The antibody Fv in this study covers a patch of a BrnT family toxin from an unclassified Massilia, where strands, loops and the edge of a helix present hydrophobic side chains among many acidic ones.

The target sequence, possibly one domain of the protein: MLLWDENKRRQNLLSHGVDFALLEQSFGLPMQTEEDKTYAYGEQRLRSICWYYDRAVVVVWTPAGDDARIISSWKANHCETRKYLEEFSFPRSG

The starting binder: VH: QVQLKESGPGLVAPSQSLSITCTVSGFSLTDYGVNWVRQPPGKGLEWLGMILNRYLIQYNSALKSRLSISKDNSKSQVFLKMNSLHTDDTARYYCAREYRFISDYWGQGTTLTVSS VL: DIQMTQSPASLSASVGETVTITCRASGNIKNKVAWYQQKQGKSPQLLVYYASNLEDGVPSRFSGSGSGTQYSLKINSLQPEDFGSYYCQHHYRFPITFGGGTKLEIK

This is the structural model for those sequences.
């Protein structure tokens, strides 16, 4: 199950056009995941390139047991999108 | 007291399937993932895949069509399944506790021999 | 996929010598490198993580270094218990890959 702070969800939707509540289907499609650039003691942060409707998005999240807590998400840049499409066959919606 | 122990069939015929169970203790599978690694006789280590939770399961690119990794948190067990075995799959198979994608505690390994 | 090219494949050295093992990644892996030791007949053990941090209990004669695509494990003043095989591993992106290994033998 995806988890989030509701205020952060609303802010992210307004600022970036990505709704955390709609990311569940993106997490069911191929993802490119790495540890976030900064190594930090404590909570691990993961950075994934995912497919969101007709585009690639970046999702920053952390494991929460068997769940995922969404921290932020925004539209992937052209380089990130190309890398995603080159690794995975152009995914069809759901 | 972190421990991992692999249990597998030992000897399997080509084209059959492998199932190995990793039983863990001293930590919870809700807090840590597991890496699977194999080592053919006299050769190096080959990463097979990992599981952290249902949103992060990853496989070796060359083997992913034949691999499946799953877990049961309540039993403290992680499972590796590999289909369509070849003699080249003969190796010692390890599970290791995954923390931030690094393997910090390893099981003793279990040997699989694939022989016709 | 990122490839790790480890060298040398085999190395002979005497107790008391200093040796260096290297790994080259096919792309920048931003210090996301671990080093493992495997003594004959035993499971691998973590020595170094994030290129240069020693795992607890690892003797200070071991050190890791490097950046970008080039990484090294250095063993100062070899001891009898240091002979065995050594592997680098990146964890920058999936799939995770190991280097080919370095067998360190007594000269």
């Amino acid at each position: 199950m995806l988890l989030w702070d509701e205020n952060k969800r609303r802010q992210n939707l307004l600022s970036h056009g990505v709704d955390f509540a709609l990311l569940e289907q993106s997490f069911g499609l191929p993802m490119q995941t790495e540890e976030d650039k900064t190594y930090a003691y404590g909570e691990q942060r993961l950075r994934s390139i995912c497919w969101y409707y007709d585009r690639a998005v970046v999702v920053v999240w952390t494991p929460a047991g068997d769940d995922a807590r969404i921290i932020s998400s925004w539209k992937a840049n052209h380089c990130e999108t190309r890398k995603y499409l080159e690794e995975f066959s152009f995914p069809r919606s759901g | 007291q972190v421990q991992l122990k692999e249990s597998g069939p030992g000897l399997v015929a080509p084209s059959q399937s492998l199932s190995i169970t990793c039983t863990v203790s001293g930590f919870s599978l809700t807090d840590y993932g597991v890496n699977w690694v194999r080592q053919p006789p006299g050769k190096g280590l080959e990463w097979l895949g990992m599981i952290l939770n249902r949103y992060l399961i990853q496989y070796n690119s060359a083997l992913k069509s034949r691999l499946s990794i799953s877990k049961d948190n309540s039993k403290s067990q992680v499972f590796l399944k590999m289909n369509s075995l070849h003699t080249d799959d003969t190796a010692r198979y390890y599970c290791a506790r995954e923390y931030r994608f690094i393997s910090d505690y390893w099981g003793q390994g279990t040997t699989l021999t694939v022989s016709s | 996929d990122i490839q790790m090219t480890q060298s040398p494949a085999s190395l002979s050295a005497s107790v008391g010598e200093t040796v260096t093992i290297t790994c080259r990644a096919s792309g920048n892996i931003k210090n996301k490198v671990a080093w493992y030791q495997q003594k004959q007949g035993k499971s691998p053990q973590l020595l170094v993580y994030y290129a240069s941090n020693l795992e607890d209990g690892v003797p200070s004669r071991f050190s890791g270094s490097g950046s970008g695509t080039q990484y090294s494990l250095k063993i100062n003043s070899l001891q009898p218990e240091d002979f065995g095989s050594y592997y680098c591993q990146h964890h920058y992106r999936f799939p995770i890959t190991f280097g080919g290994g370095t067998k360190l033998e007594i000269k």

Every structure and effect described here comes from computational prediction, and none is measured. Numbering runs sequentially along each chain, without an antibody numbering scheme. Each variant is built on, and compared with, the best design so far, called the baseline.

Q: Light-chain Lys32 hydrogen-bonds to the backbone of target Glu35, light-chain Tyr92 grazes target Glu34, and light-chain Glu55 has no steady contact. Would lysine 32 to serine, glutamate 55 to alanine and tyrosine 92 to lysine together help or hurt the interaction?

A: Neither, really, according to the prediction. Ser32 and Ala55 make no steady contact, and Lys92 only brushes target Glu34 and Glu35. The lost hydrogen bond may matter little. The baseline stays.

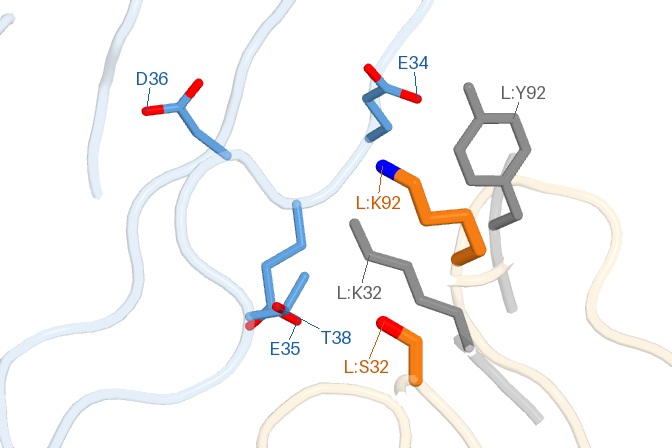
Light-chain lysine 32 to serine and tyrosine 92 to lysine, with old side chains gray, new ones orange, and target Glu34, Glu35, Asp36 and Thr38 blue. Only one of the repeated predictions is pictured each time, with dashes for its possible hydrogen bonds; some don't hold up in repeat predictions, and the text doesn't count them.

Q: Heavy-chain Tyr55, in CDR-H2, lies against target Met1, Leu2, Phe27, Trp61, Asp67 and Ala68, hydrogen-bonding to Glu24 and the Met1 backbone. Light-chain Tyr50 hydrogen-bonds to target Glu35, and light-chain Phe94 rests on target Thr33. Would tyrosine 55 to histidine, tyrosine 50 to asparagine and phenylalanine 94 to tyrosine mature affinity?

A: No, they erode predicted affinity. His55 loses both hydrogen bonds and its packing with target Met1 and Leu2, while Asn50 loses Glu35. Tyr94 adds a backbone hydrogen bond with target Thr33. The losses plausibly outweigh that gain, though this variant cannot separate them.

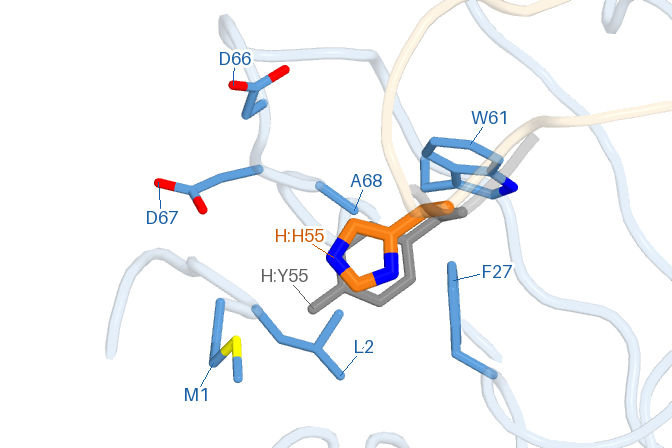
Heavy-chain tyrosine 55 to histidine, with target Met1, Leu2, Phe27 and Trp61.

Q: Heavy-chain Asn53, in CDR-H2, hydrogen-bonds to the backbone of target Gly65 and Asp67 and touches Asp66. Is asparagine 53 to serine likely to strengthen binding?

A: No, it is predicted to weaken it. Serine still touches target Asp66 but loses both hydrogen bonds, probably because it is too short to span the loop.

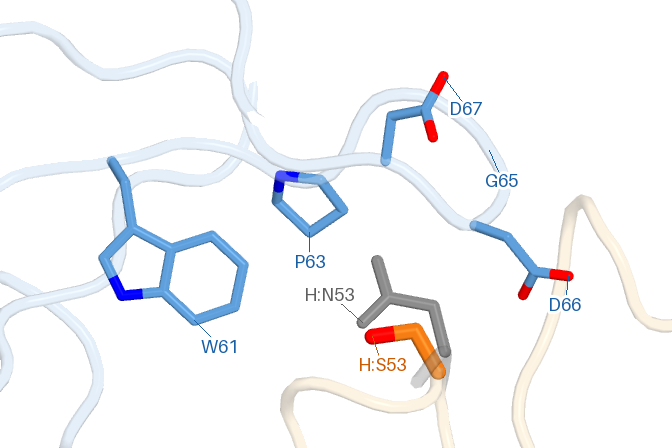
Heavy-chain asparagine 53 to serine, with target Gly65, Asp66 and Asp67.

Q: At the same loop-binding position, is heavy-chain asparagine 53 to histidine likely to be harmful?

A: Yes, the model expects harm. Histidine bonds to the backbone of target Gly65, Asp66 and Asp67 and meets Trp61 and Pro63. However, heavy-chain Leu52 loses target Pro63, and heavy-chain Tyr55 loses Leu2 and its bond to Met1. The larger ring may gain contacts at its neighbours' expense.

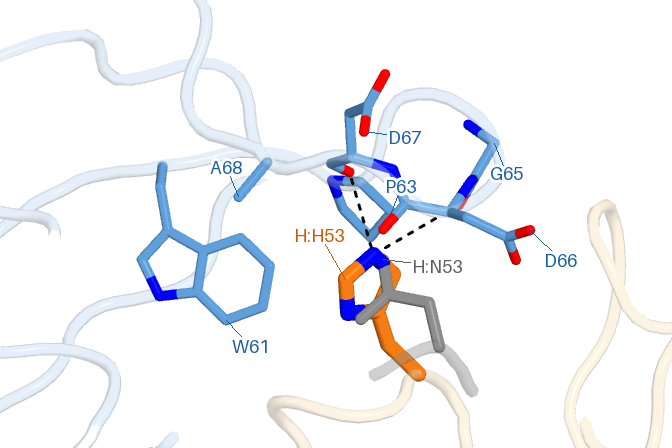
Heavy-chain asparagine 53 to histidine, with target Trp61, Pro63 and Gly65 to Asp67.

Q: Light-chain Phe94, in CDR-L3, rests on target Thr33, a strand residue. How does phenylalanine 94 to tyrosine, on its own, affect the bound state?

A: The modelled bound state is stabilised, and this becomes the baseline. Tyr94 keeps the packing and adds a backbone-to-backbone hydrogen bond with target Thr33. That bond does not use the new hydroxyl, so the benefit may come from altered seating. Heavy-chain Tyr55, Leu56 and Phe101 also gain packing, although light-chain Lys32 loses its hydrogen bond. The earlier triple's setback therefore probably lies with its other substitutions.

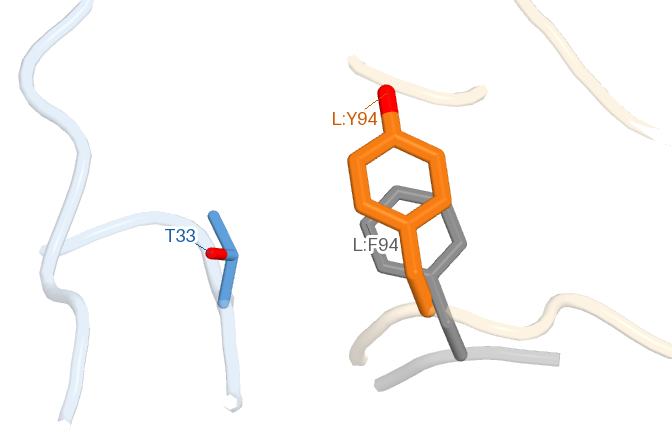
Light-chain phenylalanine 94 to tyrosine, with target Thr33.

Q: Heavy-chain Tyr55 retains its packing and hydrogen bonds, heavy-chain Leu56 touches target Thr33 and Trp61, and light-chain Tyr92 skims target Glu34 and Glu35. Do tyrosine 55 to phenylalanine, leucine 56 to alanine and tyrosine 92 to leucine make the association less stable?

A: Yes, the computed association is far less stable. Without a hydroxyl, Phe55 loses both hydrogen bonds, and it no longer packs against target Met1, Glu24 or Trp61. Ala56 scarcely reaches target Trp61, while Leu92 remains peripheral. The heavy-chain pair is the likelier cause, but neither is isolated.

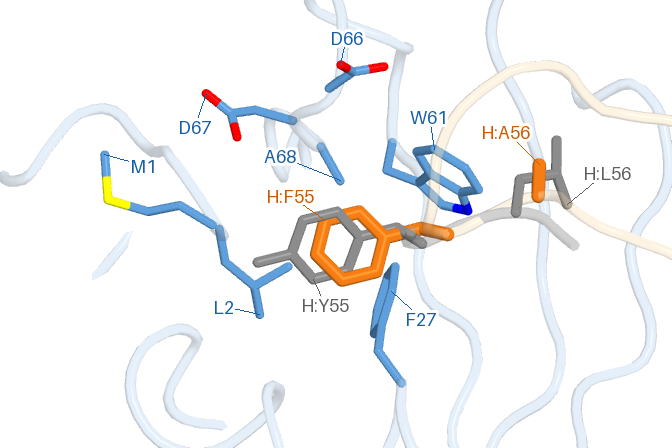
Heavy-chain tyrosine 55 to phenylalanine and leucine 56 to alanine, with target Met1, Leu2, Phe27 and Trp61.

Q: Heavy-chain Leu52 lies on target Pro63, light-chain Arg93 touches target Glu34, and light-chain Lys30 has no steady partner. Would leucine 52 to methionine, lysine 30 to aspartate and arginine 93 to serine help or hurt?

A: They are predicted to help, and all three join the baseline. Met52 and Ser93 keep the same partners, and Asp30 has none. Heavy-chain Leu56 gains target Leu46, while heavy-chain Arg54 loses a salt bridge to target Asp67. These contacts do not clearly explain the gain or single out a substitution.

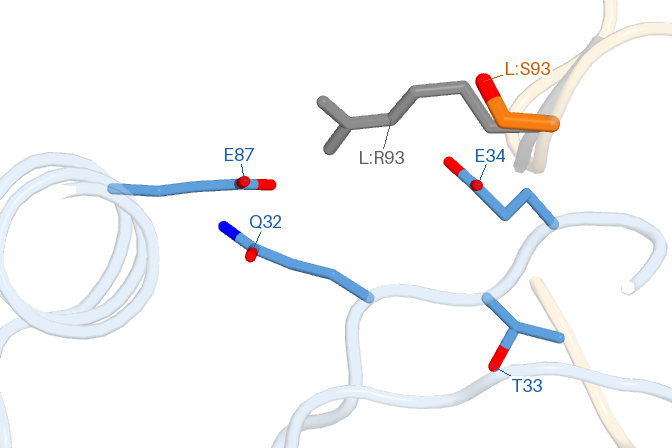
Light-chain arginine 93 to serine, with target Gln32, Thr33, Glu34 and Glu87.

Q: Heavy-chain Arg100, in CDR-H3, forms a salt bridge with target Glu35 and leans on Gln44. Would arginine 100 to lysine be an affinity-maturing change?

A: No, predicted affinity falls. Lysine keeps target Gln44 and bonds to the Gly42 backbone, but the salt bridge disappears. Arginine's reach and broad guanidinium group seem to matter beyond charge alone.

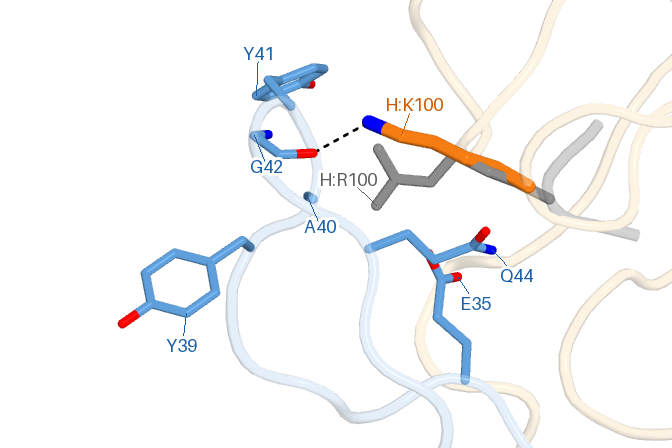
Heavy-chain arginine 100 to lysine, with target Glu35, Gly42 and Gln44.

Q: Heavy-chain Leu56 now sits against target Leu46 and Trp61. Is leucine 56 to phenylalanine likely to strengthen binding?

A: No, weaker binding is expected. The ring touches target Met31, Thr33 and Trp61, but heavy-chain Asn53 loses its bond to target Gly65, and heavy-chain Tyr55 loses Trp61 and Ala68. The extra bulk probably unsettles CDR-H2.

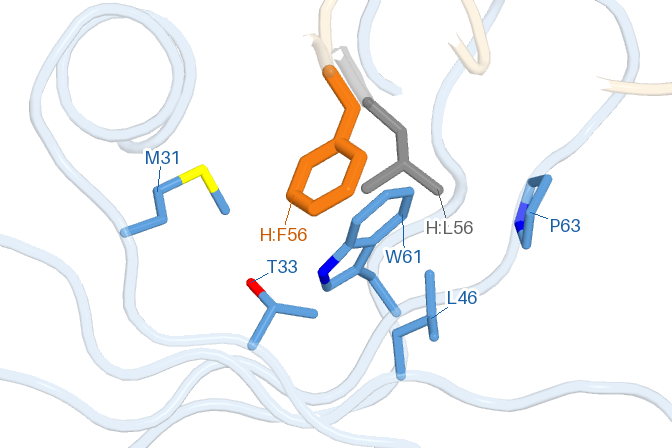
Heavy-chain leucine 56 to phenylalanine, with target Met31, Thr33, Leu46 and Trp61.

Q: Light-chain Tyr92, in CDR-L3, only grazes target Glu34 and Glu35. Is tyrosine 92 to lysine likely to be harmful?

A: No, it is predicted to be neutral. Lysine forms a salt bridge with target Glu34, but pairing charges at the interface's edge may only repay the cost of displacing water.

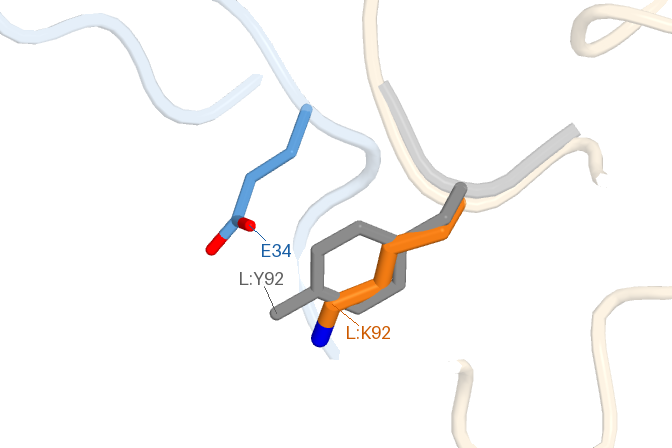
Light-chain tyrosine 92 to lysine, with target Glu34.

Q: Light-chain Lys32, in CDR-L1, forms a salt bridge with target Glu35 in this baseline. How would you characterise the impact of lysine 32 to serine?

A: The modelled bound state is about as stable as before. Ser32 and light-chain Asp30 both hydrogen-bond to target Lys37, perhaps offsetting the lost bridge.

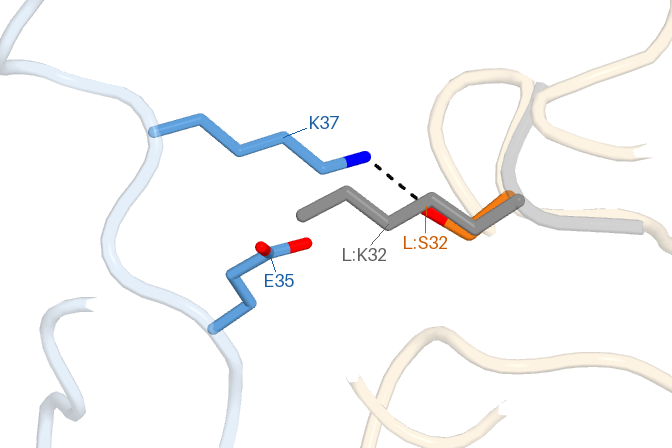
Light-chain lysine 32 to serine, with target Glu35 and Lys37.

Q: Heavy-chain Ile102 has no steady contact, while light-chain Lys32 and Tyr92 both lie by target Glu35. Do isoleucine 102 to threonine, lysine 32 to serine and tyrosine 92 to lysine make the association less stable?

A: No, computed stability is about the same. Thr102 makes no steady contact either, Ser32 bonds to target Lys37, and Lys92 makes a backbone hydrogen bond with target Glu35. This edge seems to accept several arrangements.

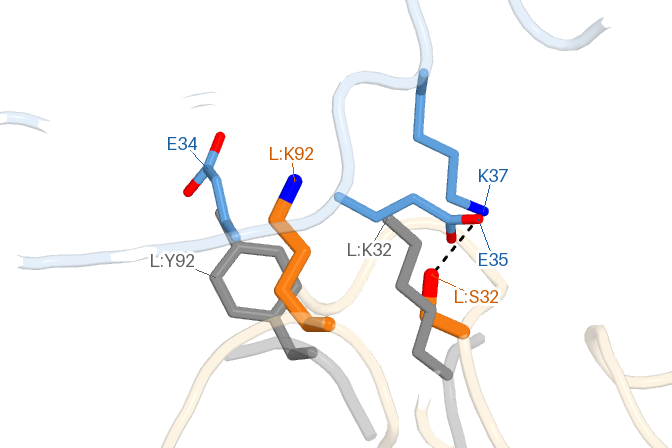
Light-chain tyrosine 92 to lysine and lysine 32 to serine, with target Glu34, Glu35 and Lys37.

Q: Light-chain Asn31, in CDR-L1, has no consistent target contact. Would asparagine 31 to glycine help or hurt?

A: Neither, in the prediction. Glycine also makes no steady contact, so there is presumably little to gain or lose.

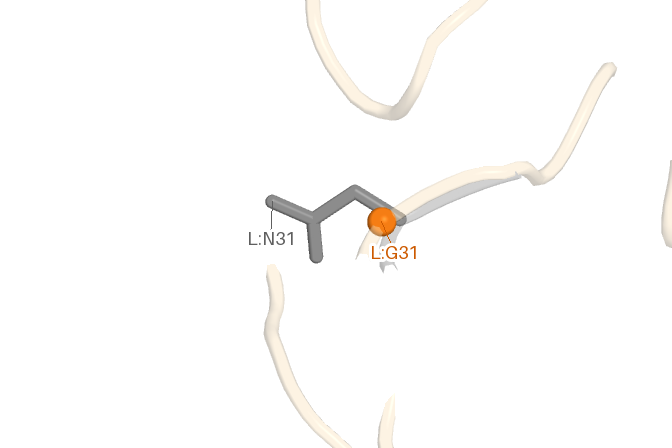
Light-chain asparagine 31 to glycine, with no target residue near enough to draw.

Q: Heavy-chain Tyr55 lies among target Met1, Leu2, Phe27 and Trp61, bonding to Glu24 and the Met1 backbone. Would tyrosine 55 to asparagine mature affinity?

A: No, it sharply erodes predicted affinity. The model cannot place this variant reliably, so its contacts are unknown. A short amide probably cannot replace both the ring's packing and the hydroxyl's reach.

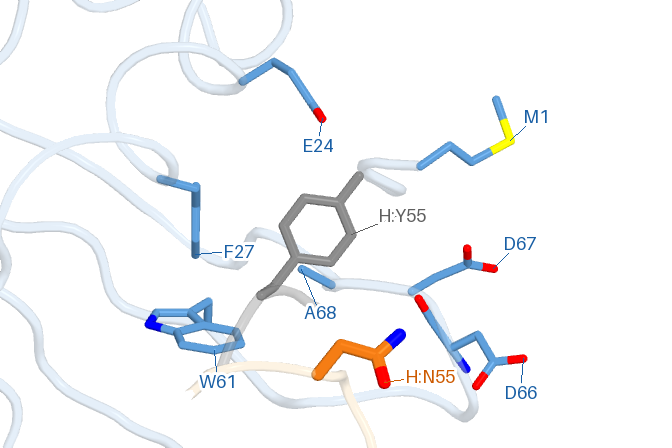
Heavy-chain tyrosine 55 to asparagine, overlaid on the baseline's pose, with target Met1, Glu24, Phe27 and Trp61.

Q: Heavy-chain Phe101, in CDR-H3, presses against target Glu34, Glu35 and Leu46. Is phenylalanine 101 to leucine likely to strengthen binding?

A: No, the expected effect is neutral. Leucine only brushes target Glu35, Gln44 and Leu46, while light-chain Tyr92 gains contacts with Glu34 and Glu35 that may compensate. The baseline stays.

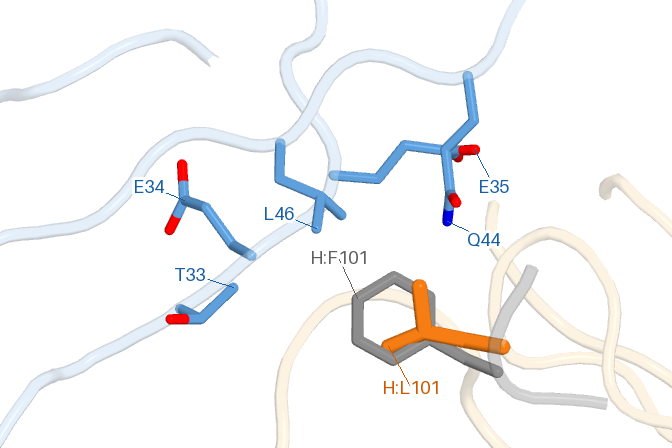
Heavy-chain phenylalanine 101 to leucine, with target Glu34, Glu35, Gln44 and Leu46.

The best design carries heavy-chain leucine 52 to methionine, plus light-chain lysine 30 to aspartate, arginine 93 to serine and phenylalanine 94 to tyrosine. Its interface is confidently modelled, and it is predicted to bind better than the starting design.

Its sequence: VH: QVQLKESGPGLVAPSQSLSITCTVSGFSLTDYGVNWVRQPPGKGLEWLGMIMNRYLIQYNSALKSRLSISKDNSKSQVFLKMNSLHTDDTARYYCAREYRFISDYWGQGTTLTVSS VL: DIQMTQSPASLSASVGETVTITCRASGNIDNKVAWYQQKQGKSPQLLVYYASNLEDGVPSRFSGSGSGTQYSLKINSLQPEDFGSYYCQHHYSYPITFGGGTKLEIK

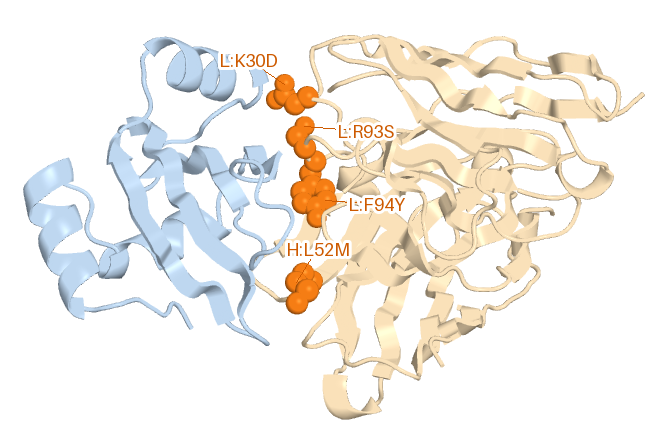
The final complex, with the target pale blue, the binder pale orange and substituted side chains as orange spheres.

For this target, the predictions favor an interface centred on CDR-H2. Heavy-chain position 55 wants tyrosine, with its ring against target Phe27 and Trp61 and hydrogen bonds to Glu24 and Met1. Heavy-chain 53 suits asparagine, which grips the backbone of the target's Gly65 to Asp67 loop, and heavy-chain 56 suits a medium-sized hydrophobic residue, leucine, against target Leu46 and Trp61. Beyond that loop, the predictions favor arginine at heavy-chain 100 for target Glu35 and tyrosine at light-chain 94 beside target Thr33.

Heavy-chain 101 and light-chain 31, 32 and 92 tolerate the substitutions tried. The changes to avoid are shortening heavy-chain 53 or 55, crowding 53 or 56 with a ring, and replacing heavy-chain Arg100 with lysine. Despite the acidic surface, an extra salt bridge at the edge brings no predicted gain.